Mutations in a minibinder against a stress-response A/B barrel domain-containing protein

The binder covered a patch of helices and neighbouring strand on its target, a stress-response A/B barrel domain-containing protein from flowering plants (Mesangiospermae). This surface mixed hydrophobic, polar and charged side chains. All structures and outcomes described here were computed, and none was measured in an experiment.

Target sequence: MGTFNHYVIVKFKDGAVVDELIQGLEKMVSRIDHVKSFEWGKDIESHDMLRQGFIHVFLMAFNGKEEFNAFQTHPNHLEFTEVFSPAIEKIVVLDFPSNLVKAPA

Starting minibinder, 90 residues: GGIMKKEIFKFGGIKLTIIETDEYVEVSWRFIGESEEPEDIQRMDAKDPTEVQVAKIMFMFRIAASHVKDDVEITFILNGKEVKLKYKKK

The starting binder met the target mainly through its first helix. Each design was made from the best one so far, called the parent, and compared with it.

1. K56R changed a binder helix lysine that lay against target Phe68 and formed a salt bridge with Asp95. This mutation within the binding region was predicted to favor binding. Arg56 kept the salt bridge and traded the Phe68 contact for a hydrogen bond to target Gln72, probably because its broad guanidinium group could reach both polar partners. K56R was carried forward.

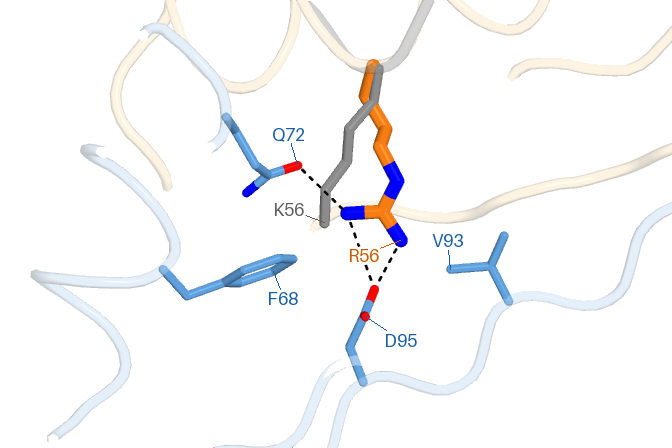
K56R is shown with the old side chain in gray, the new one in orange, and target Phe68, Gln72, Val93 and Asp95 in blue. These views use one predicted model apiece and draw its polar contacts as dashes; a bond that most other predictions lack is treated as absent in the text.

2. I63L altered a helix residue that rested against target Ser85 and Ile88. Introducing it lowered predicted affinity sharply. Leu63 touched the same residues, and binder Arg56 gained contact with target Phe68, so the contacts did not explain the loss. The site may have been sensitive to where the side chain branched.

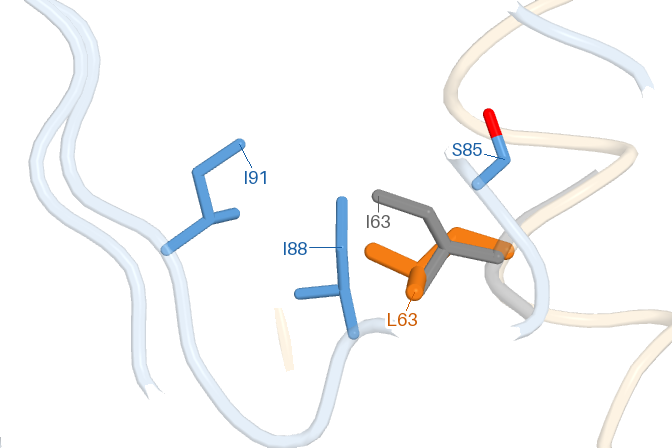
I63L is shown beside target Ser85, Ile88 and Ile91.

3. G1S, R56K, R62M and H67F came together. Binder Arg62 had hydrogen-bonded to target Leu78 and Thr81 and paired with Glu82, while Arg56 held target Gln72 and Asp95. Binder His67 grazed target Lys13, and Gly1 had no lasting contact. Against the parent, the set likely lost on binding. Met62 touched only Glu82, Lys56 exchanged Gln72 for Phe68, and Phe67 met target Lys13 and Glu89. The lost polar bonds were a plausible cause, particularly as R56K undid the earlier gain.

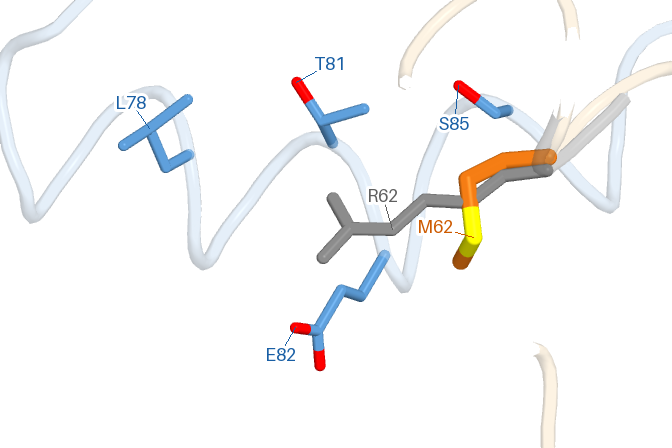
R62M is shown beside target Leu78, Thr81, Glu82 and Ser85.

4. D40G removed a side chain on the binder's fourth strand that only brushed target Ile91. Under this mutation, predicted affinity went down. Gly40 remained marginal, while binder Arg56 lost its hydrogen bond to target Gln72 and met Phe68, and binder Val52 reached Gln72. Glycine may have loosened the strand in this parent.

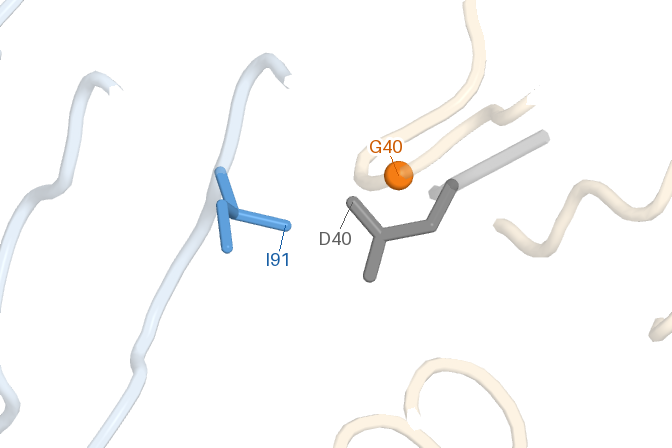
D40G is shown beside target Ile91.

5. W29F, D40G, R43V and I63V were combined. On the binder's strands, Trp29 and Arg43 had no stable target contact and Asp40 skimmed target Ile91; on its helix, Ile63 met target Ser85 and Ile88. With these in place, the target was predicted to be engaged better than by the parent. Val63 kept both neighbours, and binder Glu39 gained a backbone hydrogen bond with target Ile91, although some helix contacts were lost. Strand pairing may have outweighed those losses, but no single mutation could be credited. All four were carried forward, including D40G, which had been unfavorable alone.

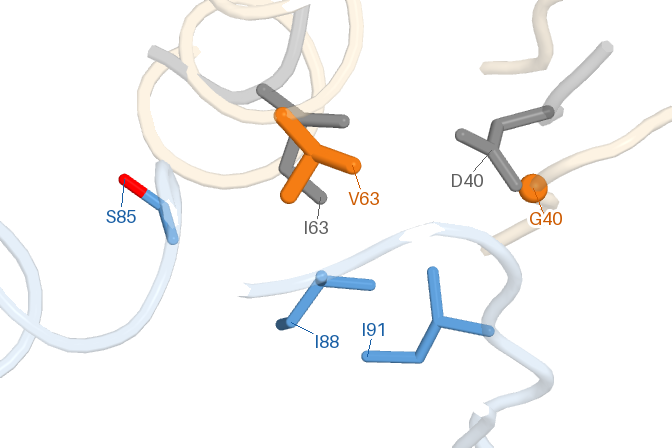
I63V and D40G are shown beside target Ser85, Ile88 and Ile91.

6. F59I replaced a ring on the binder helix that nestled among target Thr81, Phe84, Ser85, Ile88 and Ile91. The mutation was predicted to disfavor binding. Ile59 reached only Thr81, and new bonds from binder Arg62 to target Thr81 and Glu82 did not compensate. Isoleucine was apparently too short to fill this largely hydrophobic pocket.

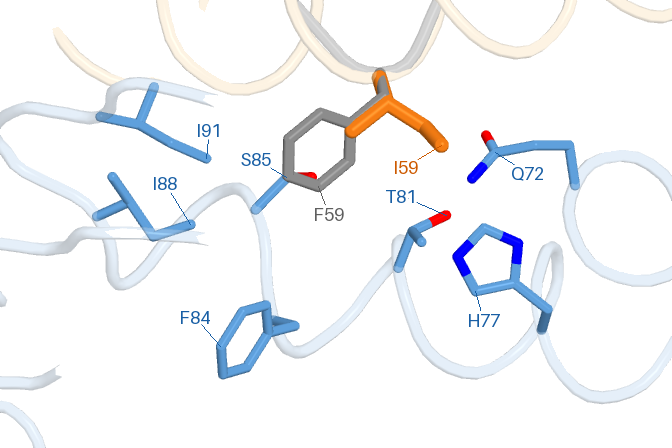
F59I is shown among target residues including Thr81, Phe84, Ser85, Ile88 and Ile91.

7. E39D shortened the binder strand residue whose backbone paired with target Ile91. Introducing it raised predicted affinity. Asp39 kept that bond, and binder His67 lost a hydrogen bond to the backbone of target Glu89. These contacts offered no clear reason for the gain. E39D was carried forward.

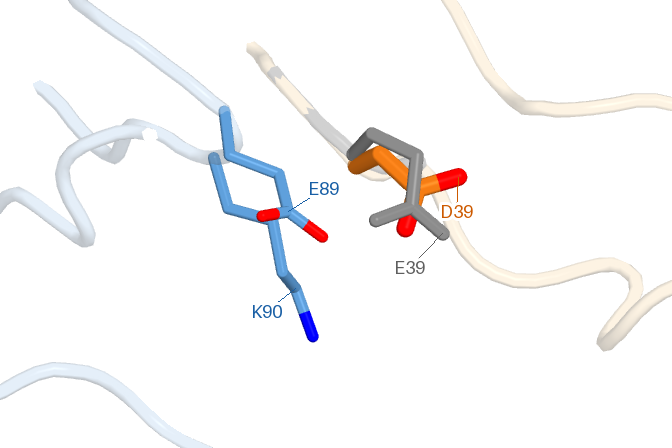
E39D is shown beside target Glu89 and Lys90.

8. R62K changed a helix arginine that, in this parent, simply leaned on target Glu82. Against the parent, it likely tied on binding. Lys62 kept the contact and added a salt bridge to Glu82. Surface ion pairs compete with water, which may explain why this one brought no benefit. The parent was retained.

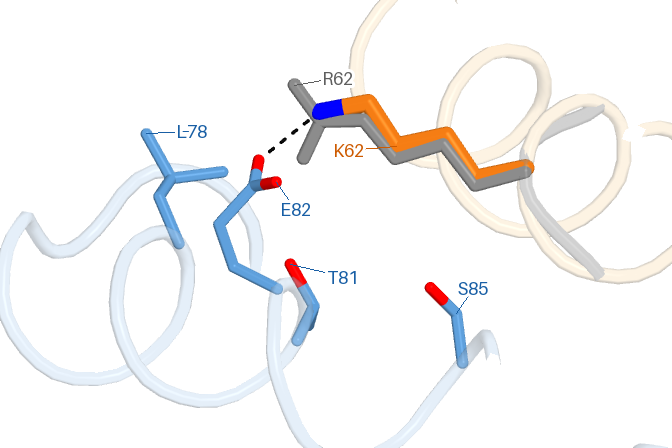
R62K is shown beside target Leu78, Thr81, Glu82 and Ser85.

9. V63H put a polar ring where the binder's valine had sat against target Ser85 and Ile88. Under this mutation, computed affinity fell steeply. His63 touched target Ile88 and Glu89 and hydrogen-bonded to the Ile88 backbone, but binder Asp39 and Ile41 lost their backbone bonds to the target strand at Ile91 and Val93. The bulkier residue probably pushed the paired strands apart.

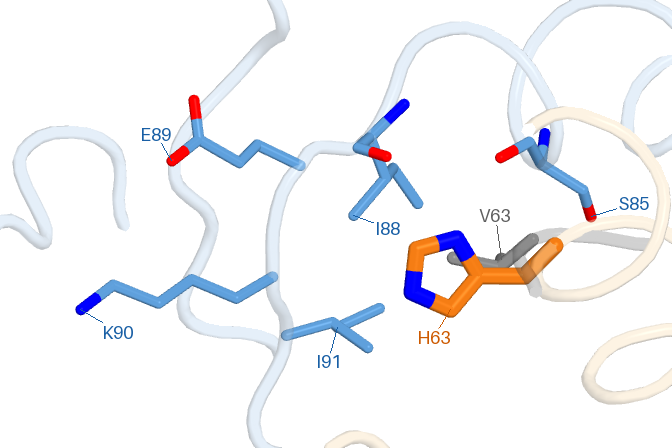
V63H is shown beside target Ser85, Ile88, Glu89, Lys90 and Ile91.

10. R62Q removed the charge from the helix residue lying against target Glu82. With it in place, the target was expected to be engaged about as well as by the parent. Gln62 hydrogen-bonded to target Ser85 instead, suggesting that a neutral polar side chain could serve here. The parent kept its arginine.

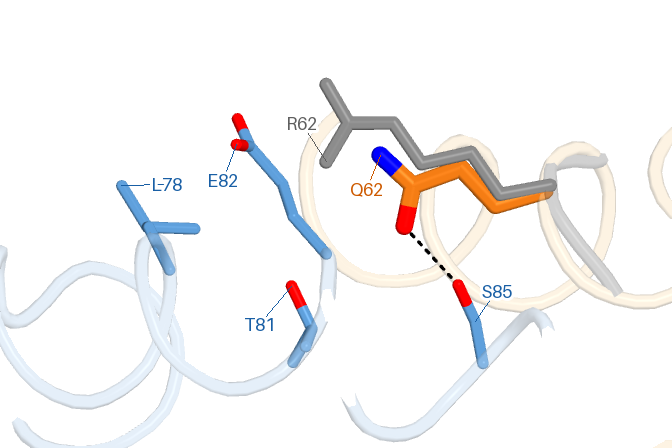
R62Q is shown beside target Leu78, Thr81, Glu82 and Ser85.

11. R56Y replaced the helix arginine that touched target Phe68 and Gln72 and paired with Asp95. This change within the binding region disfavored binding in the prediction. Tyr56 kept the first two contacts but could not form the salt bridge. Binder Asp45 also lost its bridge to target Lys65, and binder Val52 parted from Gln72. Together, these losses probably accounted for the decline.

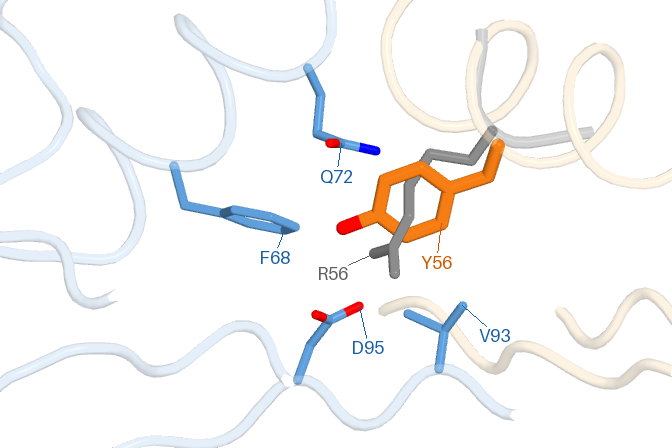
R56Y is shown beside target Phe68, Gln72, Val93 and Asp95.

12. D39A removed the carboxylate from the strand residue bonded through its backbone to target Ile91. Introducing it left predicted affinity about the same. Ala39 made the same bond, as expected of an interaction that used only main-chain atoms. The mutation was not adopted.

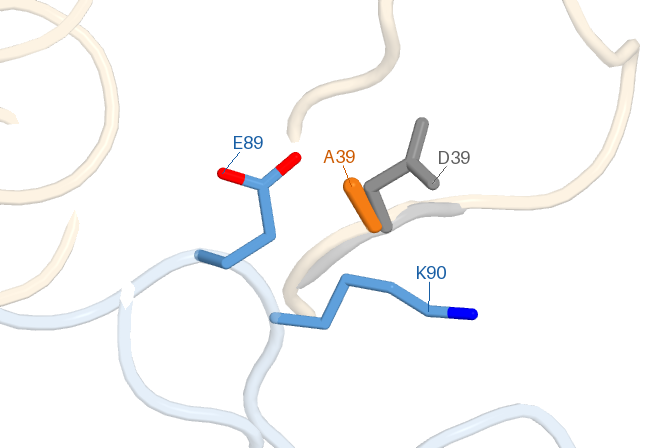
D39A is shown beside target Glu89 and Lys90.

13. D39Y placed a large ring at the same position, again replacing the aspartate paired with target Ile91. Against the parent, the likely result was a tie on binding. Tyr39 kept the backbone bond and lay against target Glu89 and Lys90, while binder His67 regained its bond to the Glu89 backbone. The site seemed to allow bulk without rewarding it, and the parent stayed.

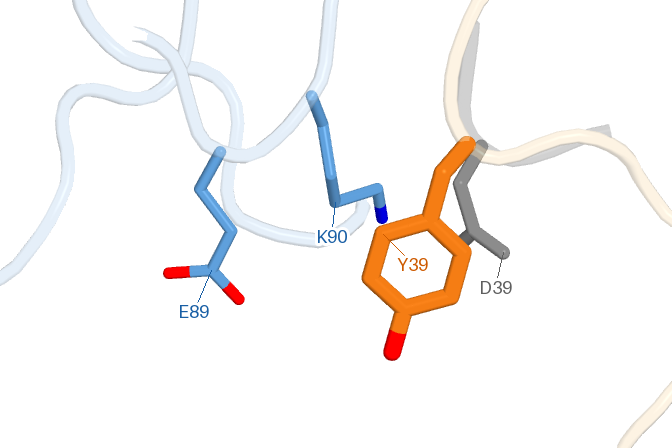
D39Y is shown beside target Glu89 and Lys90.

14. D45S, D48N, E51D and F59Q were made together. Binder Asp45 and Asp48 had both formed salt bridges with target Lys65, Glu51 had grazed target Thr73, and Phe59 had filled the pocket around target Phe84. Under these mutations, predicted affinity dropped sharply. The binder could not be placed reliably on the target, so new contacts were unknown. Losing both acids and the hydrophobic ring was a plausible cause, though their effects could not be separated.

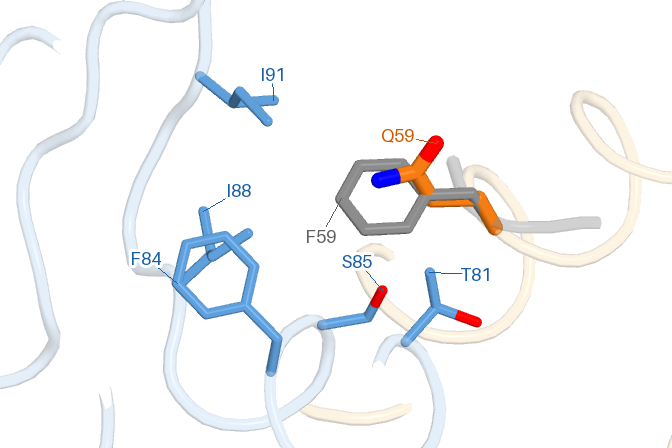
F59Q is shown with target Thr81, Phe84, Ser85, Ile88 and Ile91.

15. D39Y, G40D, R62Q and V63I spanned the binder's strand and helix. Asp39 had paired with target Ile91, Gly40 had skimmed it, Arg62 had touched target Glu82, and Val63 had met target Ser85 and Ile88. With the set in place, modelled engagement was far worse than with the parent. Asp40 and Ile63 both contacted Ile91, and Gln62 bonded to target Thr81 and Ser85, but the backbone pairing through binder positions 39 and 41 disappeared. Since D39Y and R62Q had each been neutral alone, crowding by Asp40, Ile63 or both seemed the likelier explanation.

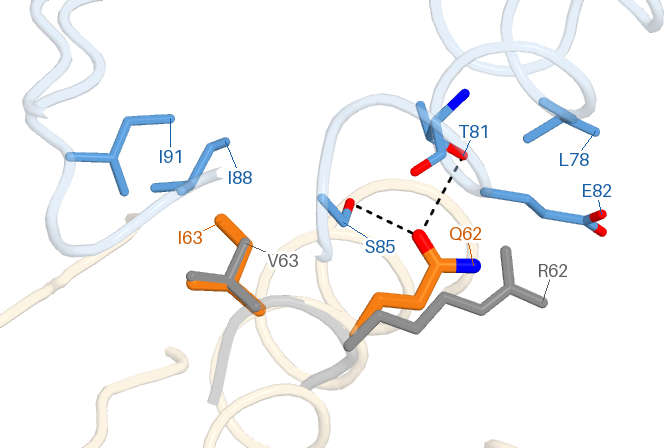
V63I and R62Q are shown beside target Leu78, Thr81, Glu82, Ser85, Ile88 and Ile91.

16. F31W, E51R, V52I and R56Q were combined. Binder Phe31 and Glu51 had only brushed target Glu89 and Thr73, respectively; Val52 had met target Asn69 and Gln72, and Arg56 target Phe68, Gln72 and Asp95. The set had a neutral predicted influence on binding. Gln56 retained only Gln72, Ile52 added Thr73, and Trp31 and Arg51 made little or no contact. The larger Ile52 may have offset the lost salt bridge, but it was not tested alone. The parent was kept.

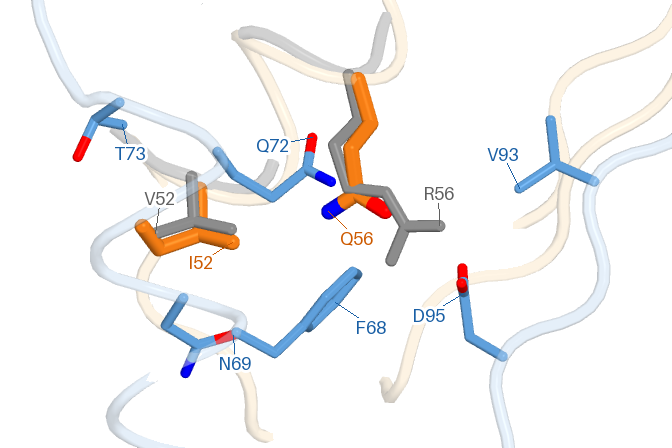
V52I and R56Q are shown beside target Phe68, Asn69, Gln72, Thr73, Val93 and Asp95.

17. F31E, D39P, A55R and M58E came together. Binder Asp39 had paired with target Ile91, while the others had been peripheral, Phe31 near target Glu89, and Ala55 and Met58 near target Leu78. Introducing the set lowered predicted affinity. Pro39 kept the backbone bond and touched target Lys90, Arg55 lay on Leu78, and neither new glutamate found a steady partner. Binder Ile41 lost its bond to target Val93, and binder His67 left target Lys13. Frayed strand pairing may have contributed, though no one mutation could be blamed.

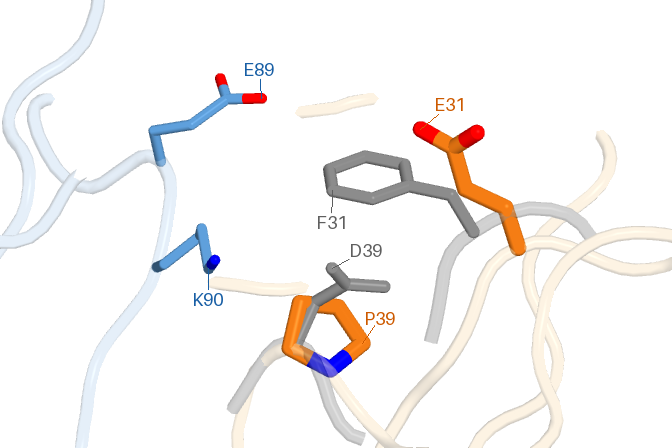
D39P and F31E are shown with target Glu89 and Lys90.

18. R62L put a hydrophobic residue in place of the helix arginine beside target Glu82. Against the parent, it likely lost on binding. Leu62 touched target Thr81, Glu82 and Ser85, and binder Phe59 gained a backbone hydrogen bond to Ser85. Leucine probably covered polar groups without offering them partners, a reading consistent with the tolerance of lysine and glutamine here.

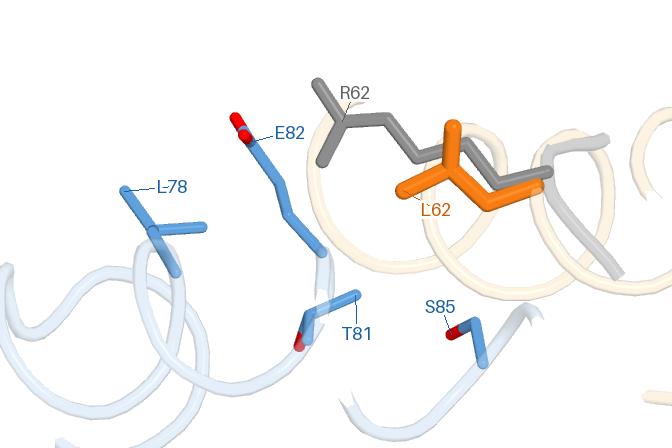
R62L is shown beside target Leu78, Thr81, Glu82 and Ser85.

The best overall was design 7, which carried W29F, E39D, D40G, R43V, K56R and I63V. It was predicted to bind far better than the starting binder, and its interface was modelled with confidence.

Final sequence: GGIMKKEIFKFGGIKLTIIETDEYVEVSFRFIGESEEPDGIQVMDAKDPTEVQVARIMFMFRVAASHVKDDVEITFILNGKEVKLKYKKK

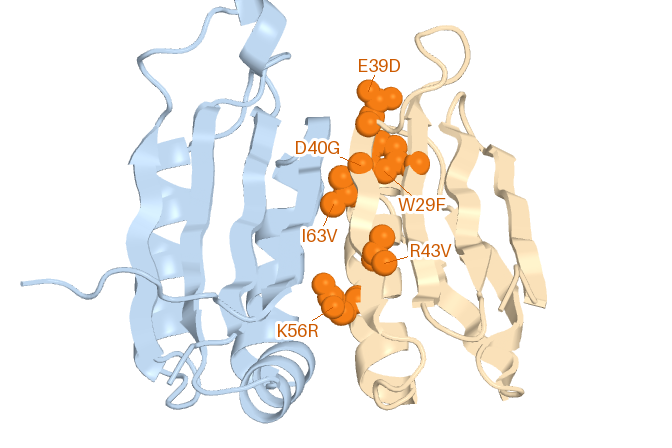
The final complex is shown with the target in pale blue, the binder in pale orange, and the side chains that differ from the start as orange spheres.

The predictions favored a binder that set a helix against the target's helices while pairing a strand with the target's strand. On the binder helix, they favored a large aromatic residue at 59 for the pocket lined by target Phe84, Ile88 and Ile91, and a compact valine at 63. At 56, arginine spanned target Phe68, Gln72 and Asp95 and outperformed lysine and tyrosine, although glutamine was tolerated alongside other mutations. Position 62 suited a polar side chain, whether arginine, lysine or glutamine. Binder Val52, Met60, Ser66 and His67 completed the helical face.

On the binder strand, positions 39 and 41 made backbone bonds to the target at Ile91 and Val93, with aspartate, alanine and tyrosine serving about equally at 39. Binder Asp45 and Asp48 paired with target Lys65, though neither was tested alone. The predictions disfavored isoleucine at 59, leucine or histidine at 63, leucine at 62, and combinations that disturbed the strand pairing, even when they added side-chain contacts.